Target, a phage tail assembly chaperone from Bacillota (possibly one domain of it): MSDLNKEDVLAFEGDLLQGLLQAGEDAQSETVSITIQRKGKTYFAFRIRPLTEQEYNEAAEKATTYERNRQLGVRIPQSRDDALFRSLLIYKATVDEDRQKLWNNKAAWQHFNVLSGPDLIDRVLLPGEKLAVVGKIDELSGYGTDLEETAKNSSRPEDGQPSSTTSSSESA

Starting design, a 67-residue minibinder: MSLSREERRERIIKSLLKEMIRSIKKITKFYGKLDGRSPRRRRVNRNLMRKLIREVMKKAKEKMEAA

Modelled complex:
């Protein structure tokens, strides 16, 4: 049943646009609350949001140490501080209000003798907690999304195979 | 025995090509060692690696053309 008239085509195009706009809005506003509990004691909670691919890349860049290749005039990666990388992801994914109250709390910085939010995160969260939070950030950011091919197969542009993760070109 | 202008140019180009290949190998090894604990992270690492390799090749080509 593919007899479409002009009004059906225009409605279909409007539905595509609405879906595009909604996906962009949801990607920027979806949050999940994380509660830090240990042995039955609740310490605090904060909200995280999805990160864009650019935000992942910025965190990776900041956590990477480079050597300079003087002959070519380029930087060659030497090492990456994975603990810092995880703390940067948590810092960036924390919604702004919660980031200011928690990770940018100057009294907390003074107490732990740190100079940044990512360093505070590293002092406050246990390694296993940081891994769990980063896992949730990955899920929110679409890396844990299971995109299944349907029987009618959409022709959407997607790099790599369908999997539980995807870094397909969501809006930057 | 001084080298001709063309011989000096050829040595520079050979050196740049060798260093480009060496740099690409270092980049590939670095990203190959990164923890891809999940398939999700492996894609990001691959994209970063490809971007940097393209930059190295571009810079080496520019320097060889200027030689």

The binder met the target with two helices and their connecting loop. Its first helix lay along a strand region spanning target Glu67 to Arg80. Its loop reached target Asp138 and Tyr143, and its second helix ran from target Glu53 and Asn57 back toward Pro77, Val74 and Leu72. All structures and changes in binding were computed, and none was measured in the laboratory.

## Design 1

With binder Glu19 changed to Leu and Phe30 to His, the design scored far below the starting sequence. Glu19 had hydrogen bonded to target Asn69 and packed against Gln71 and Leu72, while Phe30 had covered target Pro77, Gln78 and Ser79. Leucine cannot make that bond, and histidine is smaller and more polar than phenylalanine. Either could have mattered, but no reliable pose emerged to examine.

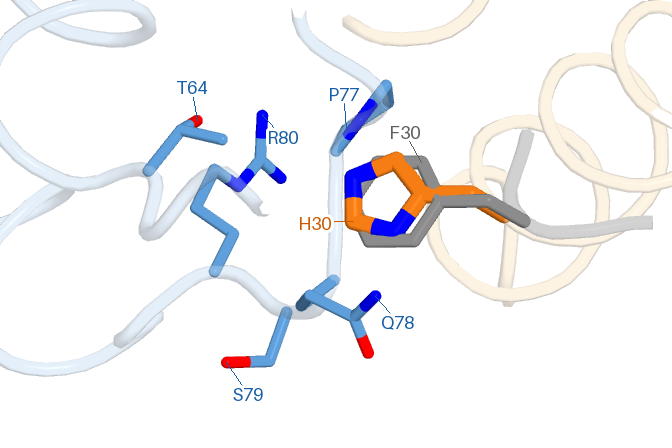
Phe30 to His near target Pro77, Gln78 and Ser79, with the old side chain gray, the new one orange and target residues blue. Only one of the repeated predictions is pictured each time, with dashes for its possible hydrogen bonds; some don't hold up in repeat predictions, and the text doesn't count them.

## Design 2

Changing Phe30 to Trp and Val44 to Ile left predicted binding about the same. The larger ring kept target Pro77 and Gln78 and exchanged Ser79 for Thr64, while residue 44, in the second helix, moved from target Tyr143 to Tyr56. The pose shifted, apparently trading one set of contacts for an equivalent one.

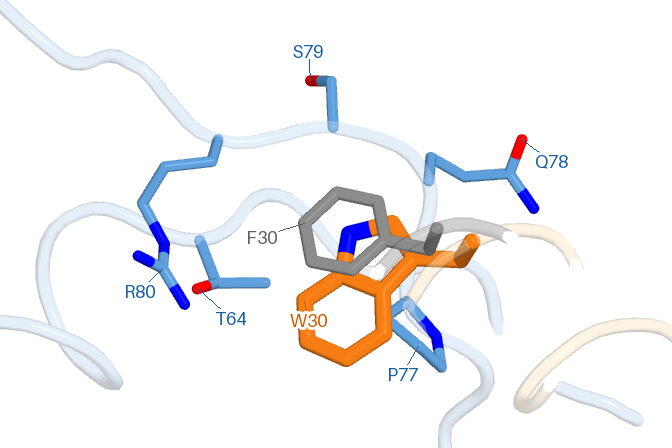
Phe30 to Trp beside target Thr64, Pro77 and Gln78.

## Design 3

Leu52 to Tyr, in the second helix, was predicted to bind better than the start. Leucine had touched only target Pro77. Tyrosine retained that contact, packed against target Tyr66, and hydrogen bonded to Glu61, Tyr66 and Arg75. A ring tipped with a hydroxyl probably suited this partly nonpolar, partly polar patch. Binder Lys51 also gained a salt bridge to target Glu61. Tyr52 was carried forward.

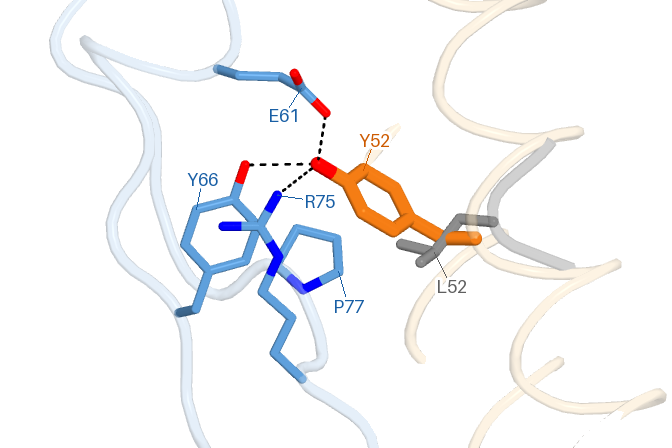
Leu52 to Tyr among target Glu61, Tyr66, Arg75 and Pro77.

## Design 4

Leu34 to Gln with Lys63 to Ala scored level with the best design so far. Leu34 had only grazed target Arg80, and Lys63 had rested against target Gln71 and Leu72. Neither replacement made a lasting contact, suggesting that these peripheral interactions contributed little.

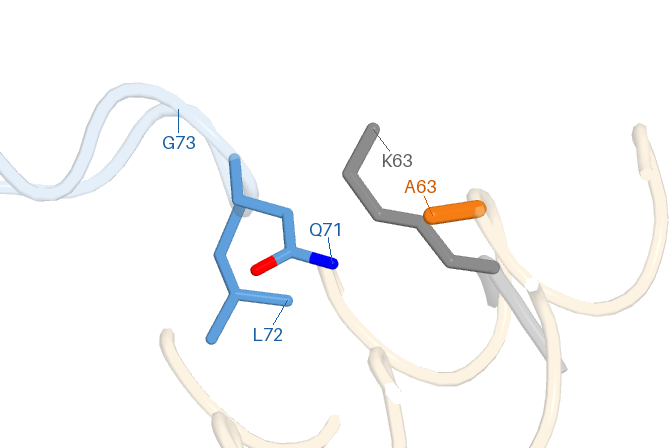
Lys63 to Ala near target Gln71 and Leu72.

## Design 5

The loop substitution Arg40 to Lys made no appreciable difference to predicted binding. Arginine had packed against target Tyr56, Asp138 and Tyr143, forming a salt bridge with Asp138. Lysine kept Tyr56 and hydrogen bonded to the backbone of target Ser141, which may have offset the lost bridge.

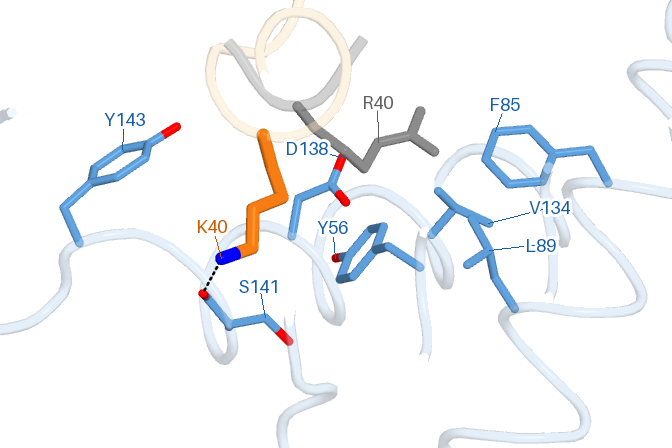
Arg40 to Lys near target Tyr56, Asp138, Ser141 and Tyr143.

## Design 6

A design combining Leu16 to Phe and Ser23 to Arg, both in the first helix, was predicted to bind worse than the best so far. Residue 16 still packed against target Gln71. Arg23 lay against target Ile76, giving up the serine's hydrogen bond to Asn69, and binder Glu19 lost its packing there too. The bulkier side chains may have disturbed the fit, though their effects were not separated.

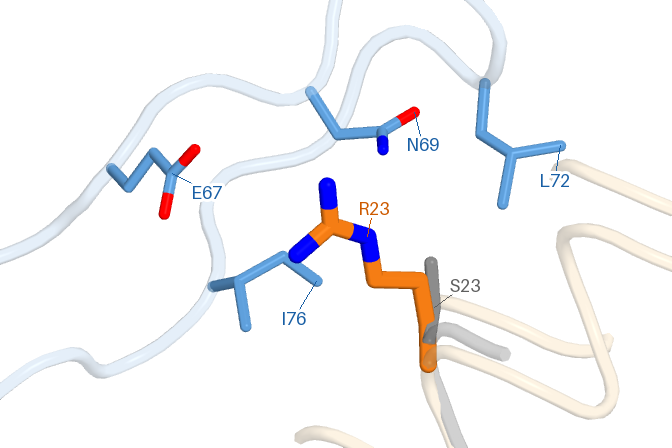
Ser23 to Arg near target Asn69 and Ile76.

## Design 7

Phe30 to Tyr and Pro39 to Trp together scored on a par with the best design so far. Tyrosine covered target Pro77, Gln78 and Ser79 as phenylalanine had, so the added hydroxyl seemed tolerated. In the loop, Pro39 had brushed target Tyr143, whereas tryptophan found no steady partner.

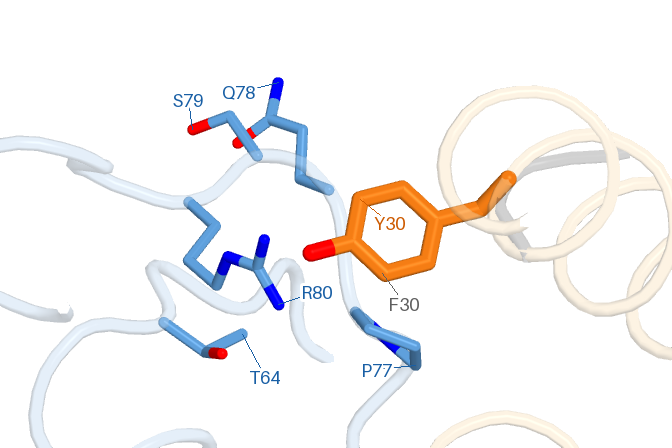
Phe30 to Tyr beside target Pro77, Gln78 and Ser79, with the old binder overlaid on the new pose.

## Design 8

Predicted binding was essentially unchanged by Arg40 to Leu. Leucine kept only the packing against target Tyr56, losing Tyr143 and the salt bridge to Asp138. Because this was the sole substitution, it indicated that a positive charge here was dispensable in this design.

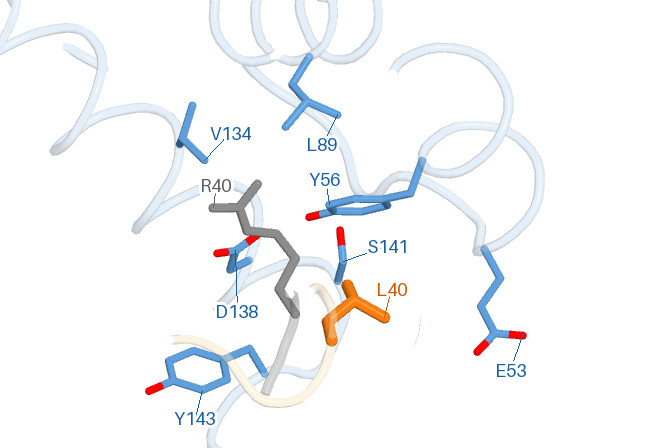
Arg40 to Leu near target Tyr56, Asp138 and Tyr143.

## Design 9

Arg22 to Tyr with Pro39 to Phe scored neither above nor below the best design so far. Residue 22, in the first helix, had no stable target contact in either form. Phe39 packed against target Tyr143, which proline had scarcely reached, but the added contact brought no evident benefit.

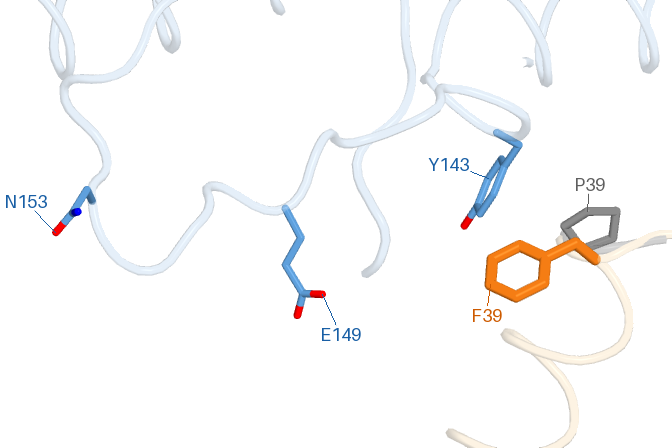
Pro39 to Phe beside target Tyr143.

## Design 10

Arg41 to Tyr and Lys59 to Ala gave a design that scored above the best so far. In the loop, Arg41 had made only a glancing contact with target Phe85; tyrosine packed against it and hydrogen bonded to target Arg86. In the second helix, residue 59 exchanged target Val74 for Leu72. Aromatic packing and a smaller, uncharged residue beside nonpolar side chains were both plausible gains, and neither was tested alone. Both were retained.

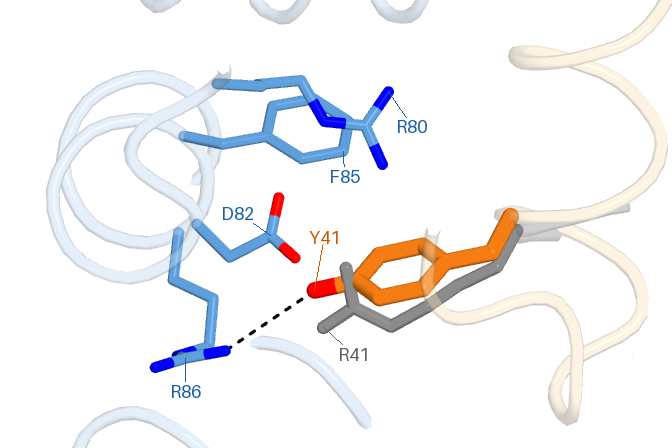
Arg41 to Tyr beside target Phe85 and Arg86.

## Design 11

Ser23 to Leu, paired with Asn45 to Glu, was predicted to bind worse than design 10. Leucine touched target Asn69 but could not replace the serine's hydrogen bond. In the second helix, Glu45 turned a hydrogen bond with target Arg80 into a salt bridge. Binder Glu19 and Ile27 lost packing against target Asn69 and Pro77, respectively, suggesting a looser first helix.

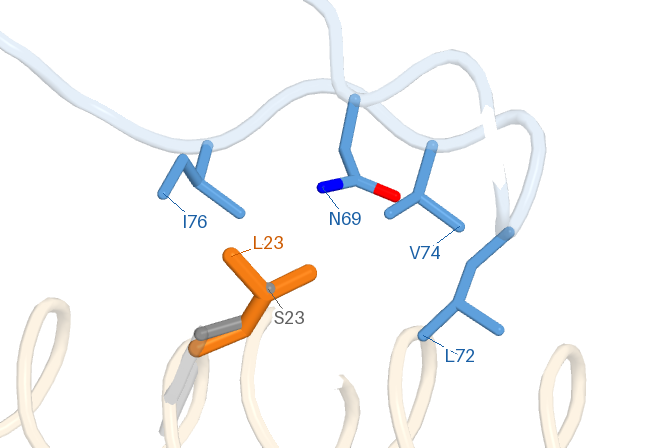
Ser23 to Leu near target Asn69 and Ile76.

## Design 12

When Ser23 to Leu was combined with Lys26 to Gln, the design scored about the same as the best so far. Leu23 now reached target Ile76 as well as Asn69, while Gln26 gave up the lysine's salt bridge to target Glu67. The packing losses at Glu19 and Ile27 recurred, so neither they nor the missing serine bond sufficed to explain design 11.

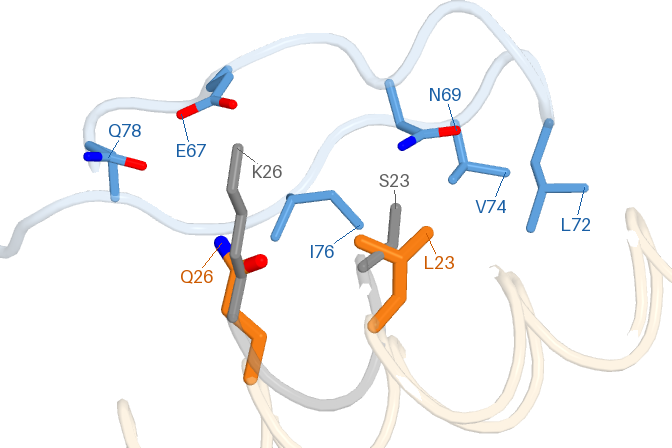
Ser23 to Leu and Lys26 to Gln near target Glu67, Asn69, Ile76 and Gln78.

## Design 13

Ile27 to Phe with Ala59 to Val was predicted to bind far worse than the best design so far. Ile27, in the first helix, had packed against target Ile76 and Pro77; phenylalanine kept only Pro77. Val59 added target Val74 to its Leu72 contact, while binder Lys63 lost target Gln71 and Tyr52 lost its bond to target Glu61. The larger side chains may have unsettled how the helices sat on the target, but either could have been responsible.

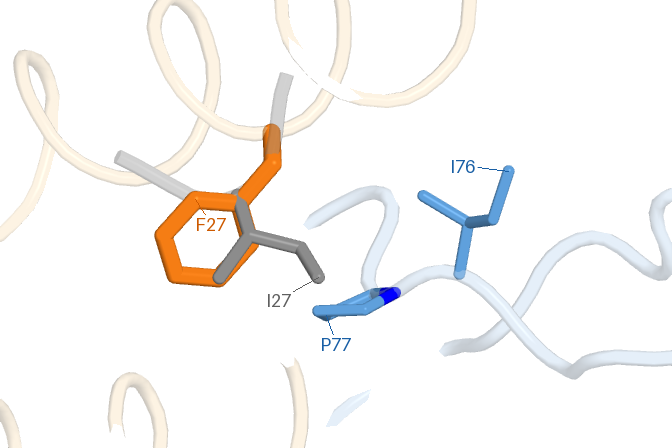
Ile27 to Phe beside target Ile76 and Pro77.

## Design 14

Arg40 to Lys together with Asn45 to Glu left predicted binding level. Lysine preserved the salt bridge to target Asp138 but shed the arginine's packing, including that against Tyr56, Leu89 and Tyr143. Glu45 again paired with target Arg80, so this substitution was not consistently harmful.

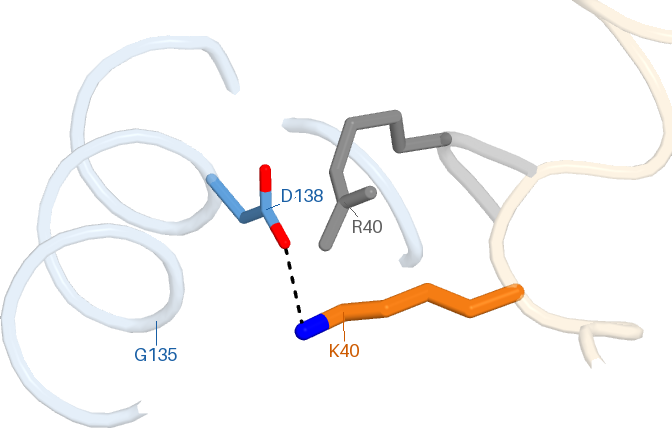
Arg40 to Lys near target Gly135 and Asp138, with the old binder overlaid on the new pose.

## Design 15

Met20 to Arg with Arg40 to Lys scored above the best design so far, and both were kept. Residue 20, in the first helix, only skimmed target Leu72 before and after. Lys40 held target Asp138 and Tyr143 but lost Tyr56 and Leu89. Binder Arg37 gained a salt bridge to target Asp82, and Ser38 a hydrogen bond to target Arg80, yet both had appeared in design 14 without benefit. The earlier neutral results with Lys40 hinted at a role for Arg20, but the contacts did not explain the gain.

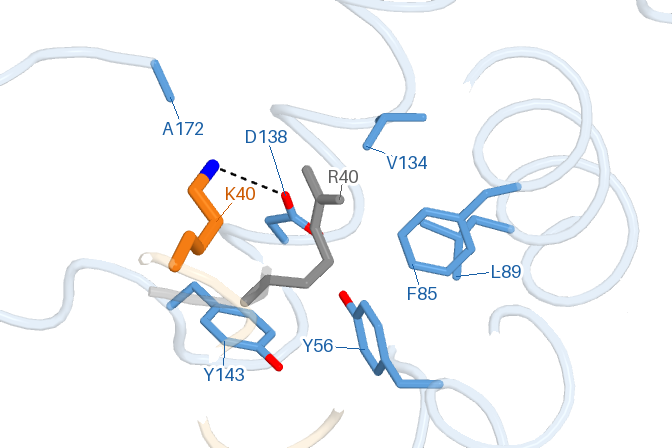
Arg40 to Lys near target Tyr56, Leu89, Asp138 and Tyr143.

## Design 16

Ser38 to Glu and Lys40 to Arg produced a design predicted to bind about as well as design 15. Glu38 replaced a hydrogen bond to target Arg80 with a salt bridge but sat near the like charge of target Asp82, so the effects may have cancelled. Arg40 made the same contacts as lysine with target Asp138 and Tyr143.

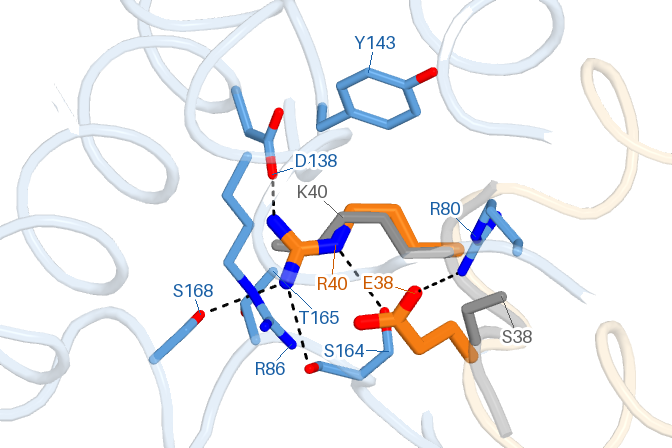
Ser38 to Glu and Lys40 to Arg near target Arg80, Asp138 and Tyr143.

## Final design and target preferences

Design 15 was the best overall and was predicted, with a confidently modelled interface, to bind far better than the start. It carried Met20 to Arg, Arg40 to Lys, Arg41 to Tyr, Leu52 to Tyr and Lys59 to Ala.

Final sequence: MSLSREERRERIIKSLLKERIRSIKKITKFYGKLDGRSPKYRRVNRNLMRKYIREVMKAAKEKMEAA

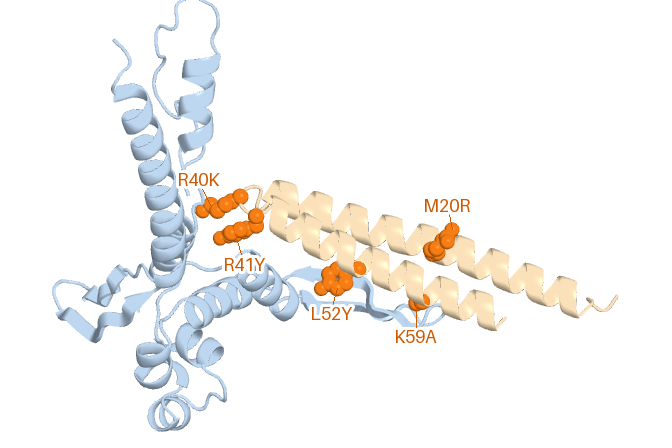
The final complex, with the target pale blue, the binder pale orange and side chains differing from the start as orange spheres.

The predictions favored nonpolar and aromatic packing around target Pro77, supplied by binder Ile27, a large ring at 30 (Phe, Tyr or Trp) and Tyr52. Tyr52, which also hydrogen bonded to target Tyr66, was the only substitution shown to help alone. A second tyrosine at 41, finally lying against target Tyr56, Phe85, Asp138 and Tyr143, was favored together with alanine at 59, and Arg20 together with Lys40. Polar residues at 19 and 23 supplied hydrogen bonds to target Asn69, although the one from 23 could be spared in one combination.

Position 40 accepted Arg, Lys or Leu, and neither large rings at 39 nor new salt bridges to target Arg80 brought a predicted gain. The pairs most clearly to avoid were Leu19 with His30 and Phe27 with Val59, followed by Phe16 with Arg23 and Leu23 with Glu45.